The target was the nucleotidyl transferase AbiEii from Asanoa, the toxin of a type IV toxin–antitoxin system; the sequence used may represent one domain of the protein.

Target sequence: MSAHVPPIEVAGWKVLEPLAVVAAYCRDQATTLRRYDGLAGVQETLTPEVVRASWLLNSRISYAQQRWLLDRSPGAPWHDVAAGTQLRDADPEVAGGDYDKAERLYAHFYRDRPRGIDHAKISKCLHLTRPGLFPILDRRMLQLYHQPARTAARDLEDVRRDKRPVRRAYWAAIRRDLLQAEDALAALRAALRDTGDGGELSDVRLLDILAWSVARY

The binding site comprised a strand carrying Trp13 and Lys14, a helical face from Arg139 to Arg154, and the C-terminal residues Ser213 to Tyr217. A 94-residue minibinder was modelled against it.

Starting binder: DDDDDDDDSYSVSFPNFSLSLSSSSGDSDSDDVDDALDLFRDFLRFMFRGSDDDDLEKAKKFYKRLKRALRGGKNVTIRKKNKNGARYVAEFPR

This is the structural model for those sequences.
């Protein structure tokens, strides 16, 4: 292989061969890549296709849950959050900036949600609308990033009485990994484009795949 | 004196991956040690959720070795190697 991609750190783990890991995902999960990731950035709000796509990442959404999300969508503050917004550029220390706007958009779907609509369902749907911004927060990501999120919350002085990191703390921890890995992610993307698959994935999605690989196999 | 304990190695194998640790003399901060132990407790709980008792016991022994090394002020490197050859490293202190 001609391209060298430096190690990428995700949730305290350095992935020593990021290109090999992502290339293997693209081969082994080709249906997911084509059917789920193929929707990324195409729809800027929730649509039936976007909401149903969560099944491709093992989050079954009942008919009632799909209807709730679709009915909730027109009232969401989509216009406050540009479709191309990147998590790495959304500074949590800037009041009223893109981080706060992203939080309001996410919270619109989390507030008053029916039983069974969790972070995994909401994040998998929102990721497709803004794939550079909303990380997938399924059980794997929440468990892997739990301590990094607590560390990020401490550093931002965003203390919570319940001791569990809120989604903002998870975003901050993931953002720190994105910032630290900026050059390596650029090299990874370039190498993936040279080999055919995965070069169009957002940095957020690439990091998600790397994190998934730490917690699997 | 027992200076030949500068490097301590411990490895365990599971069906789909292996874990190893190595340690060397260091000056770990107590806050860094607690964060590292919490990180790996979360990781092991996730990896071995629903596992049989043999794998759980191996994971518990690995954690006890990690805890002993970090509480002893050592620098620790943890390596994970998947069956497909992919490799991952976590180093403490950070």
């Amino acid at each position: 292989m001609s391209a060298h991609v430096p190690p990428i750190e995700v949730a305290g783990w350095k992935v020593l061969e990021p290109l090999a890991v992502v290339a293997a995902y693209c081969r082994d999960q080709a249906t997911t890549l084509r059917r789920y990731d193929g929707l990324a950035g195409v729809q800027e709000t929730l649509t039936p296709e976007v909401v149903r796509a969560s099944w491709l990442l093992n989050s079954r959404i009942s008919y009632a849950q799909q209807r709730w999300l679709l009915d909730r969508s027109p009232g969401a503050p989509w216009h406050d959050v540009a479709a191309g917004t990147q998590l790495r550029d959304a500074d949590p220390e800037v009041a009223g900036g893109d981080y706060d706007k992203a939080e309001r958009l996410y919270a619109h779907f989390y507030r008053d949600r029916p039983r069974g609509i969790d972070h995994a369902k909401i994040s998998k749907c929102l990721h497709l609308t803004r794939p550079g911004l909303f990380p997938i927060l399924d059980r794997r990501m929440l468990q892997l990033y739990h301590q990094p999120a607590r560390t990020a919350a401490r550093d931002l002085e965003d203390v919570r009485r319940d001791k569990r990191p809120v989604r903002r703390a998870y975003w901050a921890a993931i953002r720190r990994d994105l910032l630290q890995a900026e050059d390596a992610l650029a090299a990874l993307r370039a190498a993936l484009r040279d080999t055919g698959d995965g070069g169009e994935l957002s940095d957020v999605r690439l990091l998600d795949i790397l994190a998934w690989s730490v917690a699997r196999y | 004196d027992d200076d030949d304990d500068d490097d301590d190695s411990y490895s365990v194998s599971f069906p789909n991956f292996s874990l190893s640790l190595s340690s060397s003399s260091g000056d770990s901060d107590s806050d860094d040690v607690d964060d590292a132990l919490d990180l790996f407790r979360d990781f092991l709980r996730f990896m071995f959720r629903g596992s049989d008792d043999d794998d759980l016991e191996k994971a518990k022994k690995f954690y006890k070795r990690l805890k002993r090394a970090l509480r002893g002020g050592k620098n620790v490197t943890i390596r994970k190697k998947n069956k497909n050859g992919a490799r991952y490293v976590a180093e403490f202190p950070r």

All structures and binding effects described here were predicted by computation, not measured. Each trial made two substitutions in the binder and was compared with the template, the best design up to that point.

## Trial 1: positions 87 and 91

Arg87→Leu with Glu91→Tyr was predicted to bind far worse. These residues of the binder's fourth strand had formed salt bridges with target Glu17 and Lys14, respectively. Leu87 kept the backbone pairing with target Leu16, and Tyr91 lay against Lys14, but both bridges vanished. Their separate costs were unresolved.

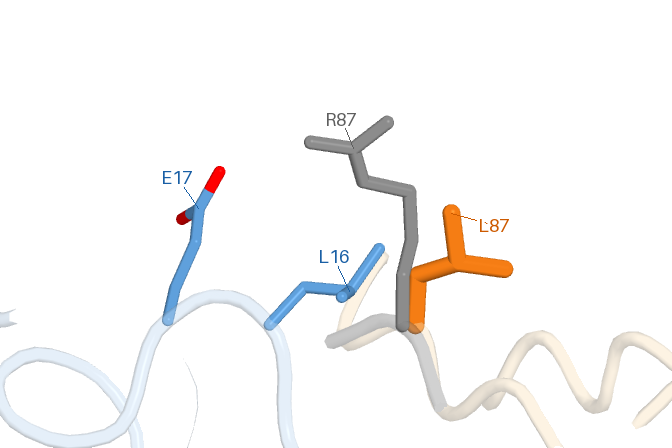
Arg87→Leu beside target Leu16 and Glu17, with the old side chain gray, the new one orange and target residues blue. Throughout, dashed lines are the polar contacts of just the one model drawn; the discussion ignores those that don't recur across predictions.

## Trial 2: positions 43 and 46

Phe43→Leu with Phe46→Asp greatly underperformed in silico, and the variant could not be placed reliably. In the binder's helix, Phe43 had covered target Trp13 and Val214, and Phe46 had met Arg140, Gln143 and Ala215. A carboxylate may have been ill suited to replacing this nonpolar packing.

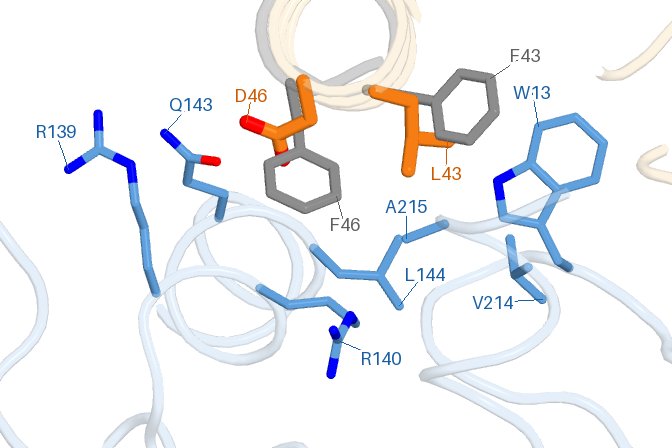
Phe43→Leu and Phe46→Asp overlaid on the template's pose, near target Trp13, Arg140, Gln143 and Val214.

## Trial 3: positions 35 and 80

The predicted effect of Asp35→Trp with Lys80→Val was negative. Helical Trp35 hydrogen-bonded to target Thr151 but gave up the salt bridge with Arg154. On the binder's third strand, Val80 still touched target Trp13 but could not reproduce lysine's hydrogen bonds to the backbone of Val214 and Arg216.

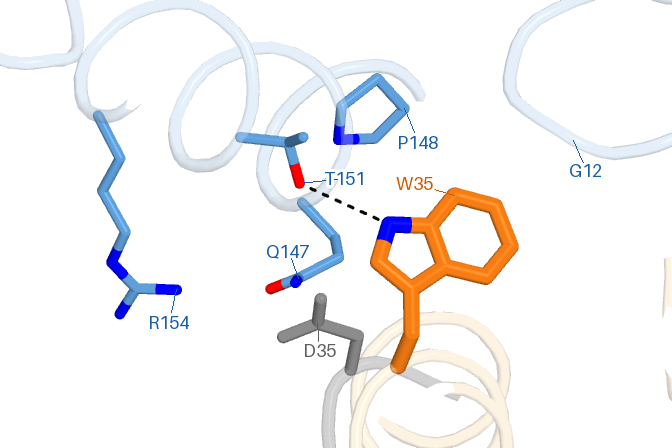
Asp35→Trp near target Gln147, Thr151 and Arg154.

## Trial 4: positions 80 and 90

Predicted binding was much weaker after Lys80→Arg and Ala90→Gly. Arginine preserved the hydrogen bonds to the target backbone but left target Trp13, which Gly90, in the fourth strand, only grazed. Binder Tyr88 also lost that ring, suggesting that poorer coverage of Trp13 was costly.

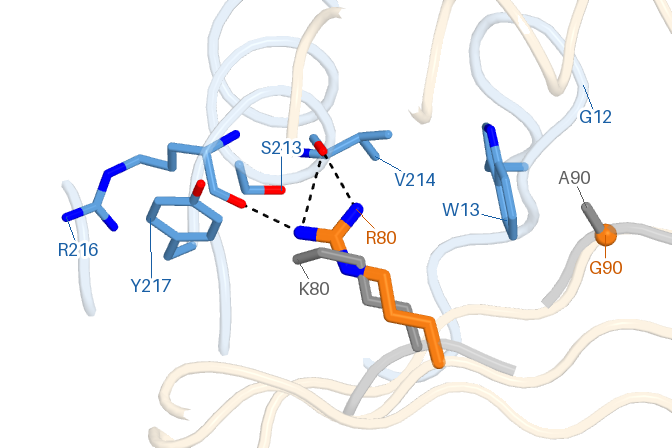
Lys80→Arg and Ala90→Gly around target Trp13, Val214 and Arg216.

## Trial 5: positions 88 and 91

Tyr88→Thr with Glu91→Asp was predicted to bind far worse, with no dependable binding mode. From the fourth strand, Tyr88 had rested on target Trp13, Val15, Ser213 and Val214, a surface that threonine was probably too small to fill. Asp91 retained the charge that had paired with target Lys14.

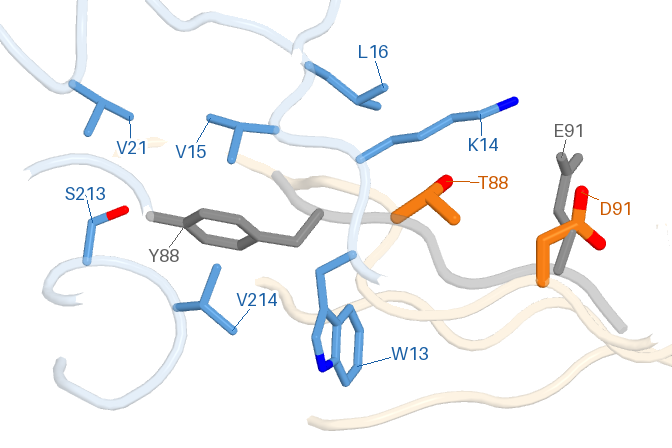
Tyr88→Thr and Glu91→Asp overlaid on the template's pose, near target Trp13, Lys14, Val15 and Ser213.

## Trial 6: positions 80 and 86

Lys80→Tyr with Ala86→Lys underperformed in silico. Tyr80 contacted target Trp13 and kept the hydrogen bond to Val214, though not that to Arg216. Lys86, in the fourth strand, reached target Ala20 and Val21 where alanine had made little contact. The added packing brought no net benefit.

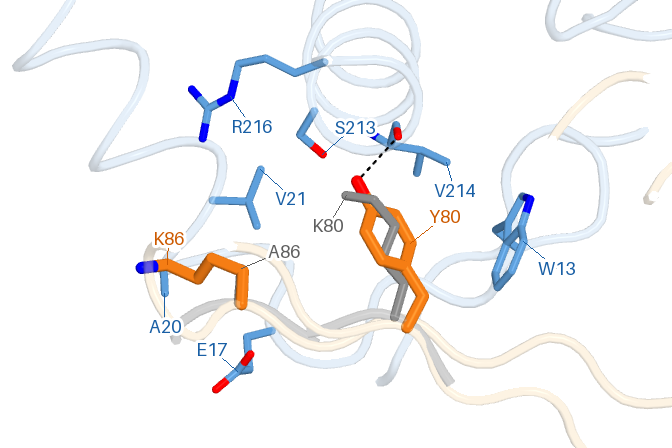
Lys80→Tyr and Ala86→Lys near target Trp13, Ala20, Val21 and Val214.

## Trial 7: positions 43 and 82

For Phe43→Pro with Asn82→Leu, the predicted effect was negative. Pro43 touched target Leu144 instead of Trp13 and Val214, and, lacking a backbone NH, may have strained the helix. Leu82, in the third strand, lay against target Tyr217 as asparagine had.

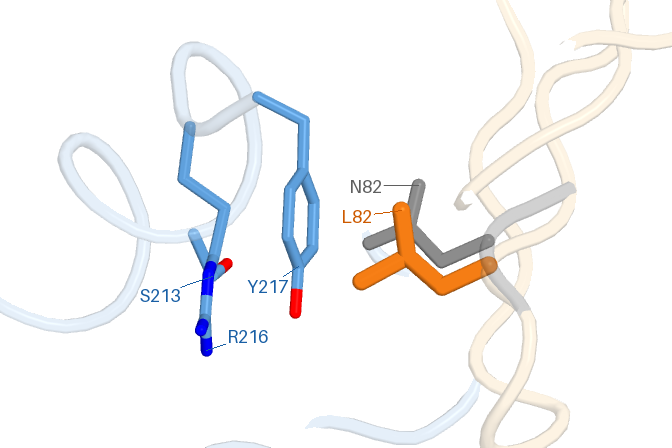
Asn82→Leu near target Ser213, Arg216 and Tyr217.

## Trial 8: positions 40 and 49

Phe40→Tyr with Arg49→Gln gave much weaker predicted binding. The binder shifted, and neither new residue held a stable contact. Helical Phe40 had rested on target Trp13, where a hydroxyl may have fitted poorly. Removing the loop residue Arg49 from beside the like-charged target Arg139 did not compensate.

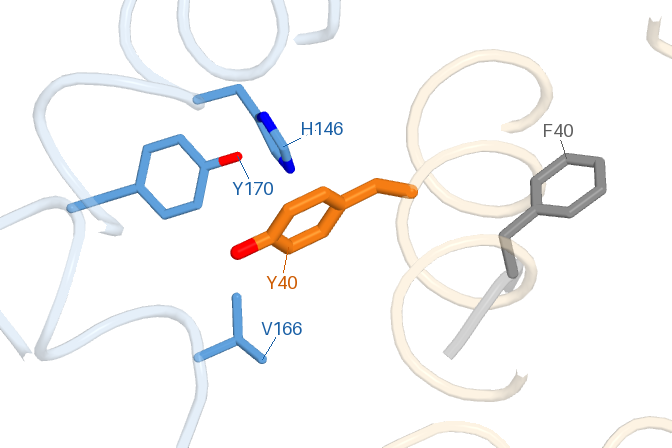
Phe40→Tyr, with the old binder overlaid on the new pose, near target His146, Val166 and Tyr170.

## Trial 9: positions 40 and 80

Phe40→Ala with Lys80→Glu underperformed severely in silico, leaving the binder's placement uncertain. Alanine offered little surface to target Trp13, and glutamate could not donate hydrogen bonds to the target's backbone carbonyls. Either change might have been responsible.

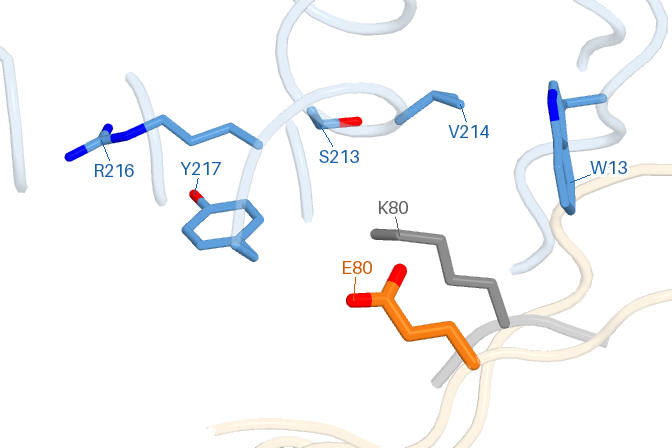
Lys80→Glu overlaid on the template's pose, near target Trp13, Val214 and Arg216.

## Trial 10: positions 46 and 91

Phe46→Met with Glu91→Asp left predicted binding essentially unchanged. Met46 retained target Gln143 and Ala215 and exchanged Arg140 for Leu144, while Asp91 preserved the salt bridge with target Lys14. This tolerance of aspartate pointed to Tyr88→Thr as the likelier liability in trial 5.

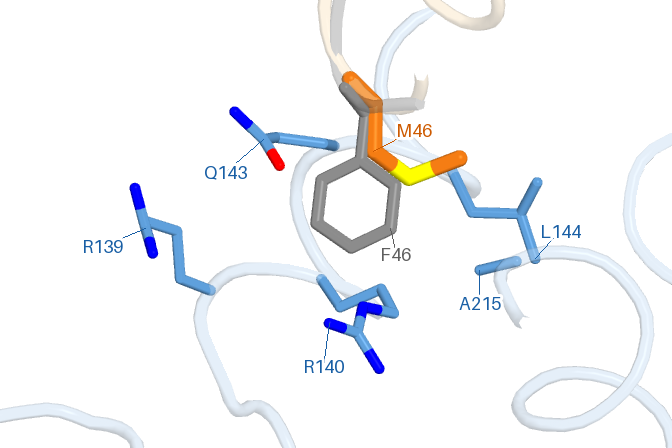
Phe46→Met near target Arg140, Gln143, Leu144 and Ala215.

## Trial 11: positions 43 and 80

The predicted effect of Phe43→Ile with Lys80→Leu was strongly negative. Both new side chains touched target Trp13, but Ile43 lost Val214 and Leu80 made no hydrogen bonds to the target backbone. Hydrophobic character alone appeared insufficient for this pair.

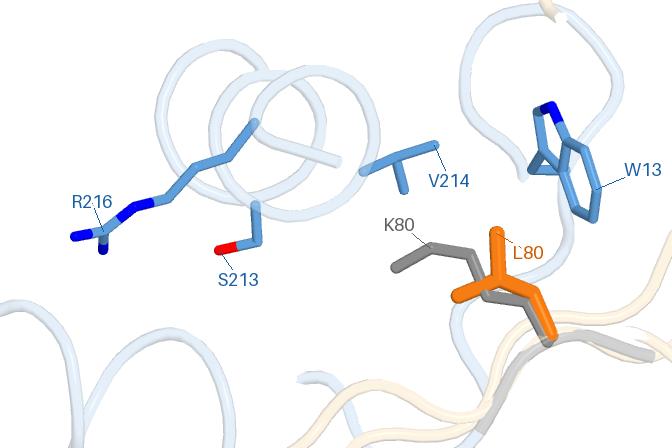
Lys80→Leu near target Trp13, Val214 and Arg216.

## Trial 12: positions 40 and 88

Phe40→Met with Tyr88→Phe was predicted to bind better and became the template. Met40 remained on target Trp13. Phe88 kept tyrosine's packing without its hydrogen bonds to target Ser213, whose backbone now bonded to binder Asn82. The ring thus seemed more important than the hydroxyl, although neither substitution was tested alone.

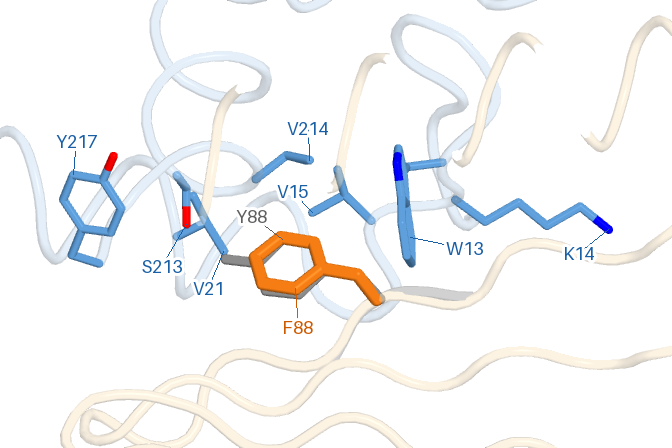
Tyr88→Phe near target Trp13, Val15, Ser213 and Val214.

## Trial 13: positions 47 and 49

Met47→Lys with Arg49→Asp had a roughly neutral predicted effect and was not retained. Helical Met47 had leaned on target Ala215 and Tyr217; lysine hydrogen-bonded to the backbone from Ala215 to Tyr217. Asp49 removed the like-charge pairing with target Arg139 but formed no lasting contact, and binder Phe46 lost target Ala215. Gains and losses may have cancelled.

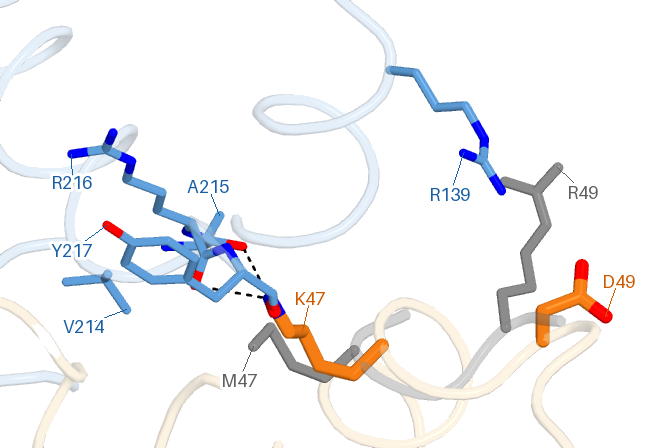
Met47→Lys and Arg49→Asp near target Arg139, Ala215, Arg216 and Tyr217.

## Trial 14: positions 35 and 38

Asp35→Glu with Asp38→Asn performed much like the template in silico and was not adopted. These conservative helix substitutions preserved the salt bridge with target Arg154 and the packing against Gln147, respectively.

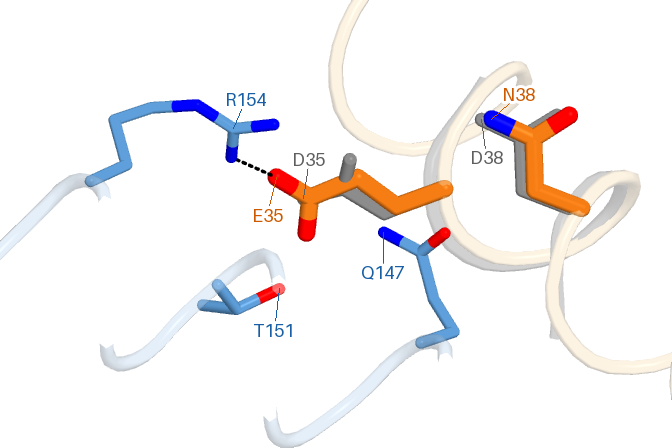
Asp35→Glu and Asp38→Asn near target Gln147, Thr151 and Arg154.

## Trial 15: positions 17 and 46

Predicted binding was similar after Phe17→Thr and Phe46→Leu, so the template stood. Thr17, in the binder's second strand, still met target Tyr217. Leu46 kept target Arg140, Gln143 and Ala215, trading Arg139 for Leu144. Neither position appeared to require an aromatic ring.

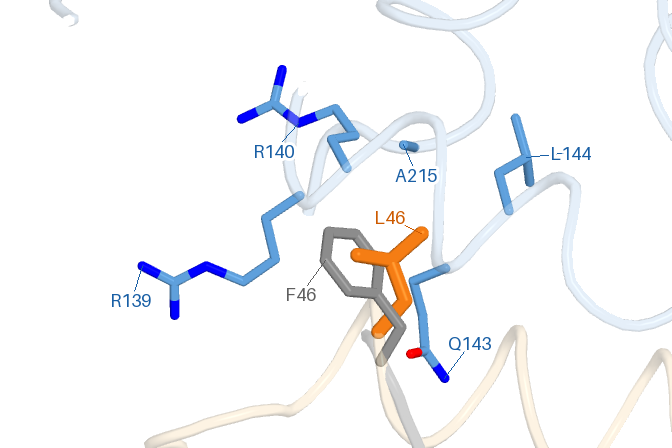
Phe46→Leu near target Arg139, Arg140, Gln143, Leu144 and Ala215.

## Trial 16: positions 80 and 94

Lys80→Tyr with Arg94→Leu was predicted to bind far worse. Tyr80 touched target Trp13 and hydrogen-bonded to the backbone of Val214 and Arg216, so its contacts did not explain the decline. Possible causes included the lost salt bridge between the binder's terminal residue and target Glu9, and binder Lys83 approaching the like-charged target Arg216.

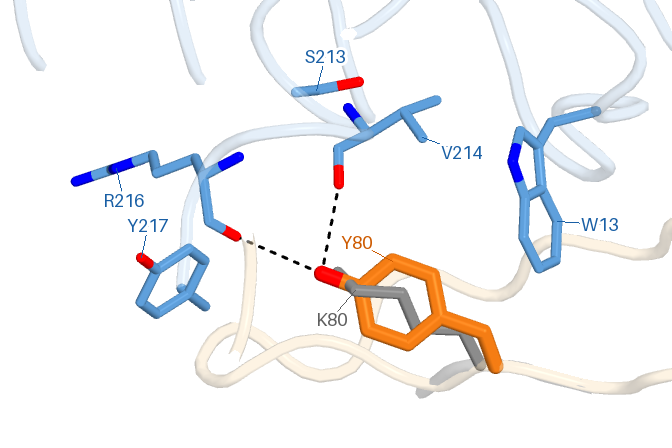
Lys80→Tyr near target Trp13, Val214 and Arg216.

## Trial 17: positions 39 and 87

Leu39→Phe with Arg87→Val outperformed the template in silico and replaced it. Helical Leu39 had contacted target Gln147 and Pro148; the larger ring spanned Ala11, Gly12, Trp13 and Gln147, plausibly improving packing. Binder Asp42 gained a hydrogen bond to Gln147. Val87, well suited to a strand, stayed paired with target Leu16 without the Glu17 salt bridge. That bridge was therefore dispensable here, which cast suspicion on Glu91→Tyr in trial 1.

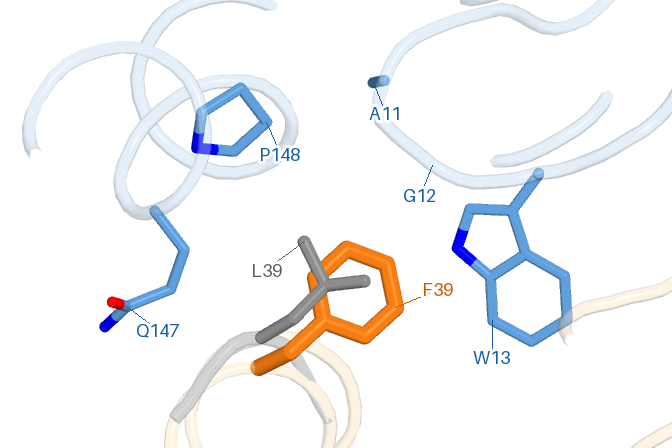
Leu39→Phe near target Ala11, Gly12, Trp13, Gln147 and Pro148.

## The final design and the target's preferences

The best design carried Leu39→Phe, Phe40→Met, Arg87→Val and Tyr88→Phe. It was predicted to bind better than the starting binder, with a confidently modelled interface.

Final binder: DDDDDDDDSYSVSFPNFSLSLSSSSGDSDSDDVDDALDFMRDFLRFMFRGSDDDDLEKAKKFYKRLKRALRGGKNVTIRKKNKNGAVFVAEFPR

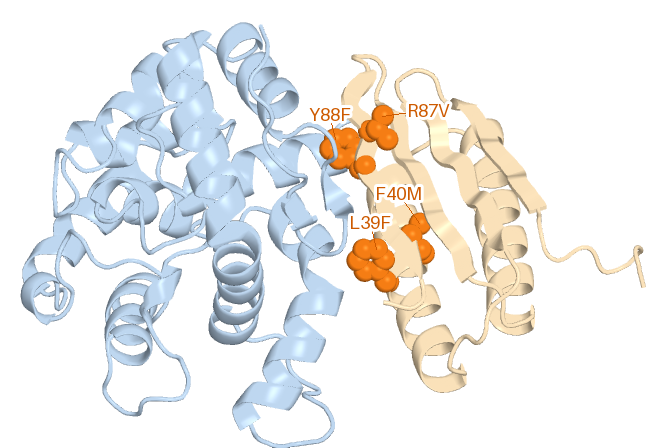
The final complex, with the target pale blue, the binder pale orange and side chains that differ from the start as orange spheres.

Because substitutions came in pairs, individual preferences remain inferences. The predictions favor nonpolar coverage of target Trp13, Val15 and Val214, supplied by binder Phe39, Met40, Phe43, Ile78, Phe88 and Ala90. They also favor backbone pairing of binder positions 87 and 89 with target Leu16 and Lys14, an acidic residue at 91 facing Lys14, and lysine at 80 bonding to the target's C-terminal backbone. Position 46 accepted phenylalanine, methionine or leucine, and binder Asp42 provided hydrogen bonds to target His146 and Gln147.

The predictions argue against replacing Lys80 or Phe43, since every such variant fared worse, and against very small side chains at 40, 88 or 90, tyrosine at 40 or 91, aspartate at 46, and leucine in place of Arg94.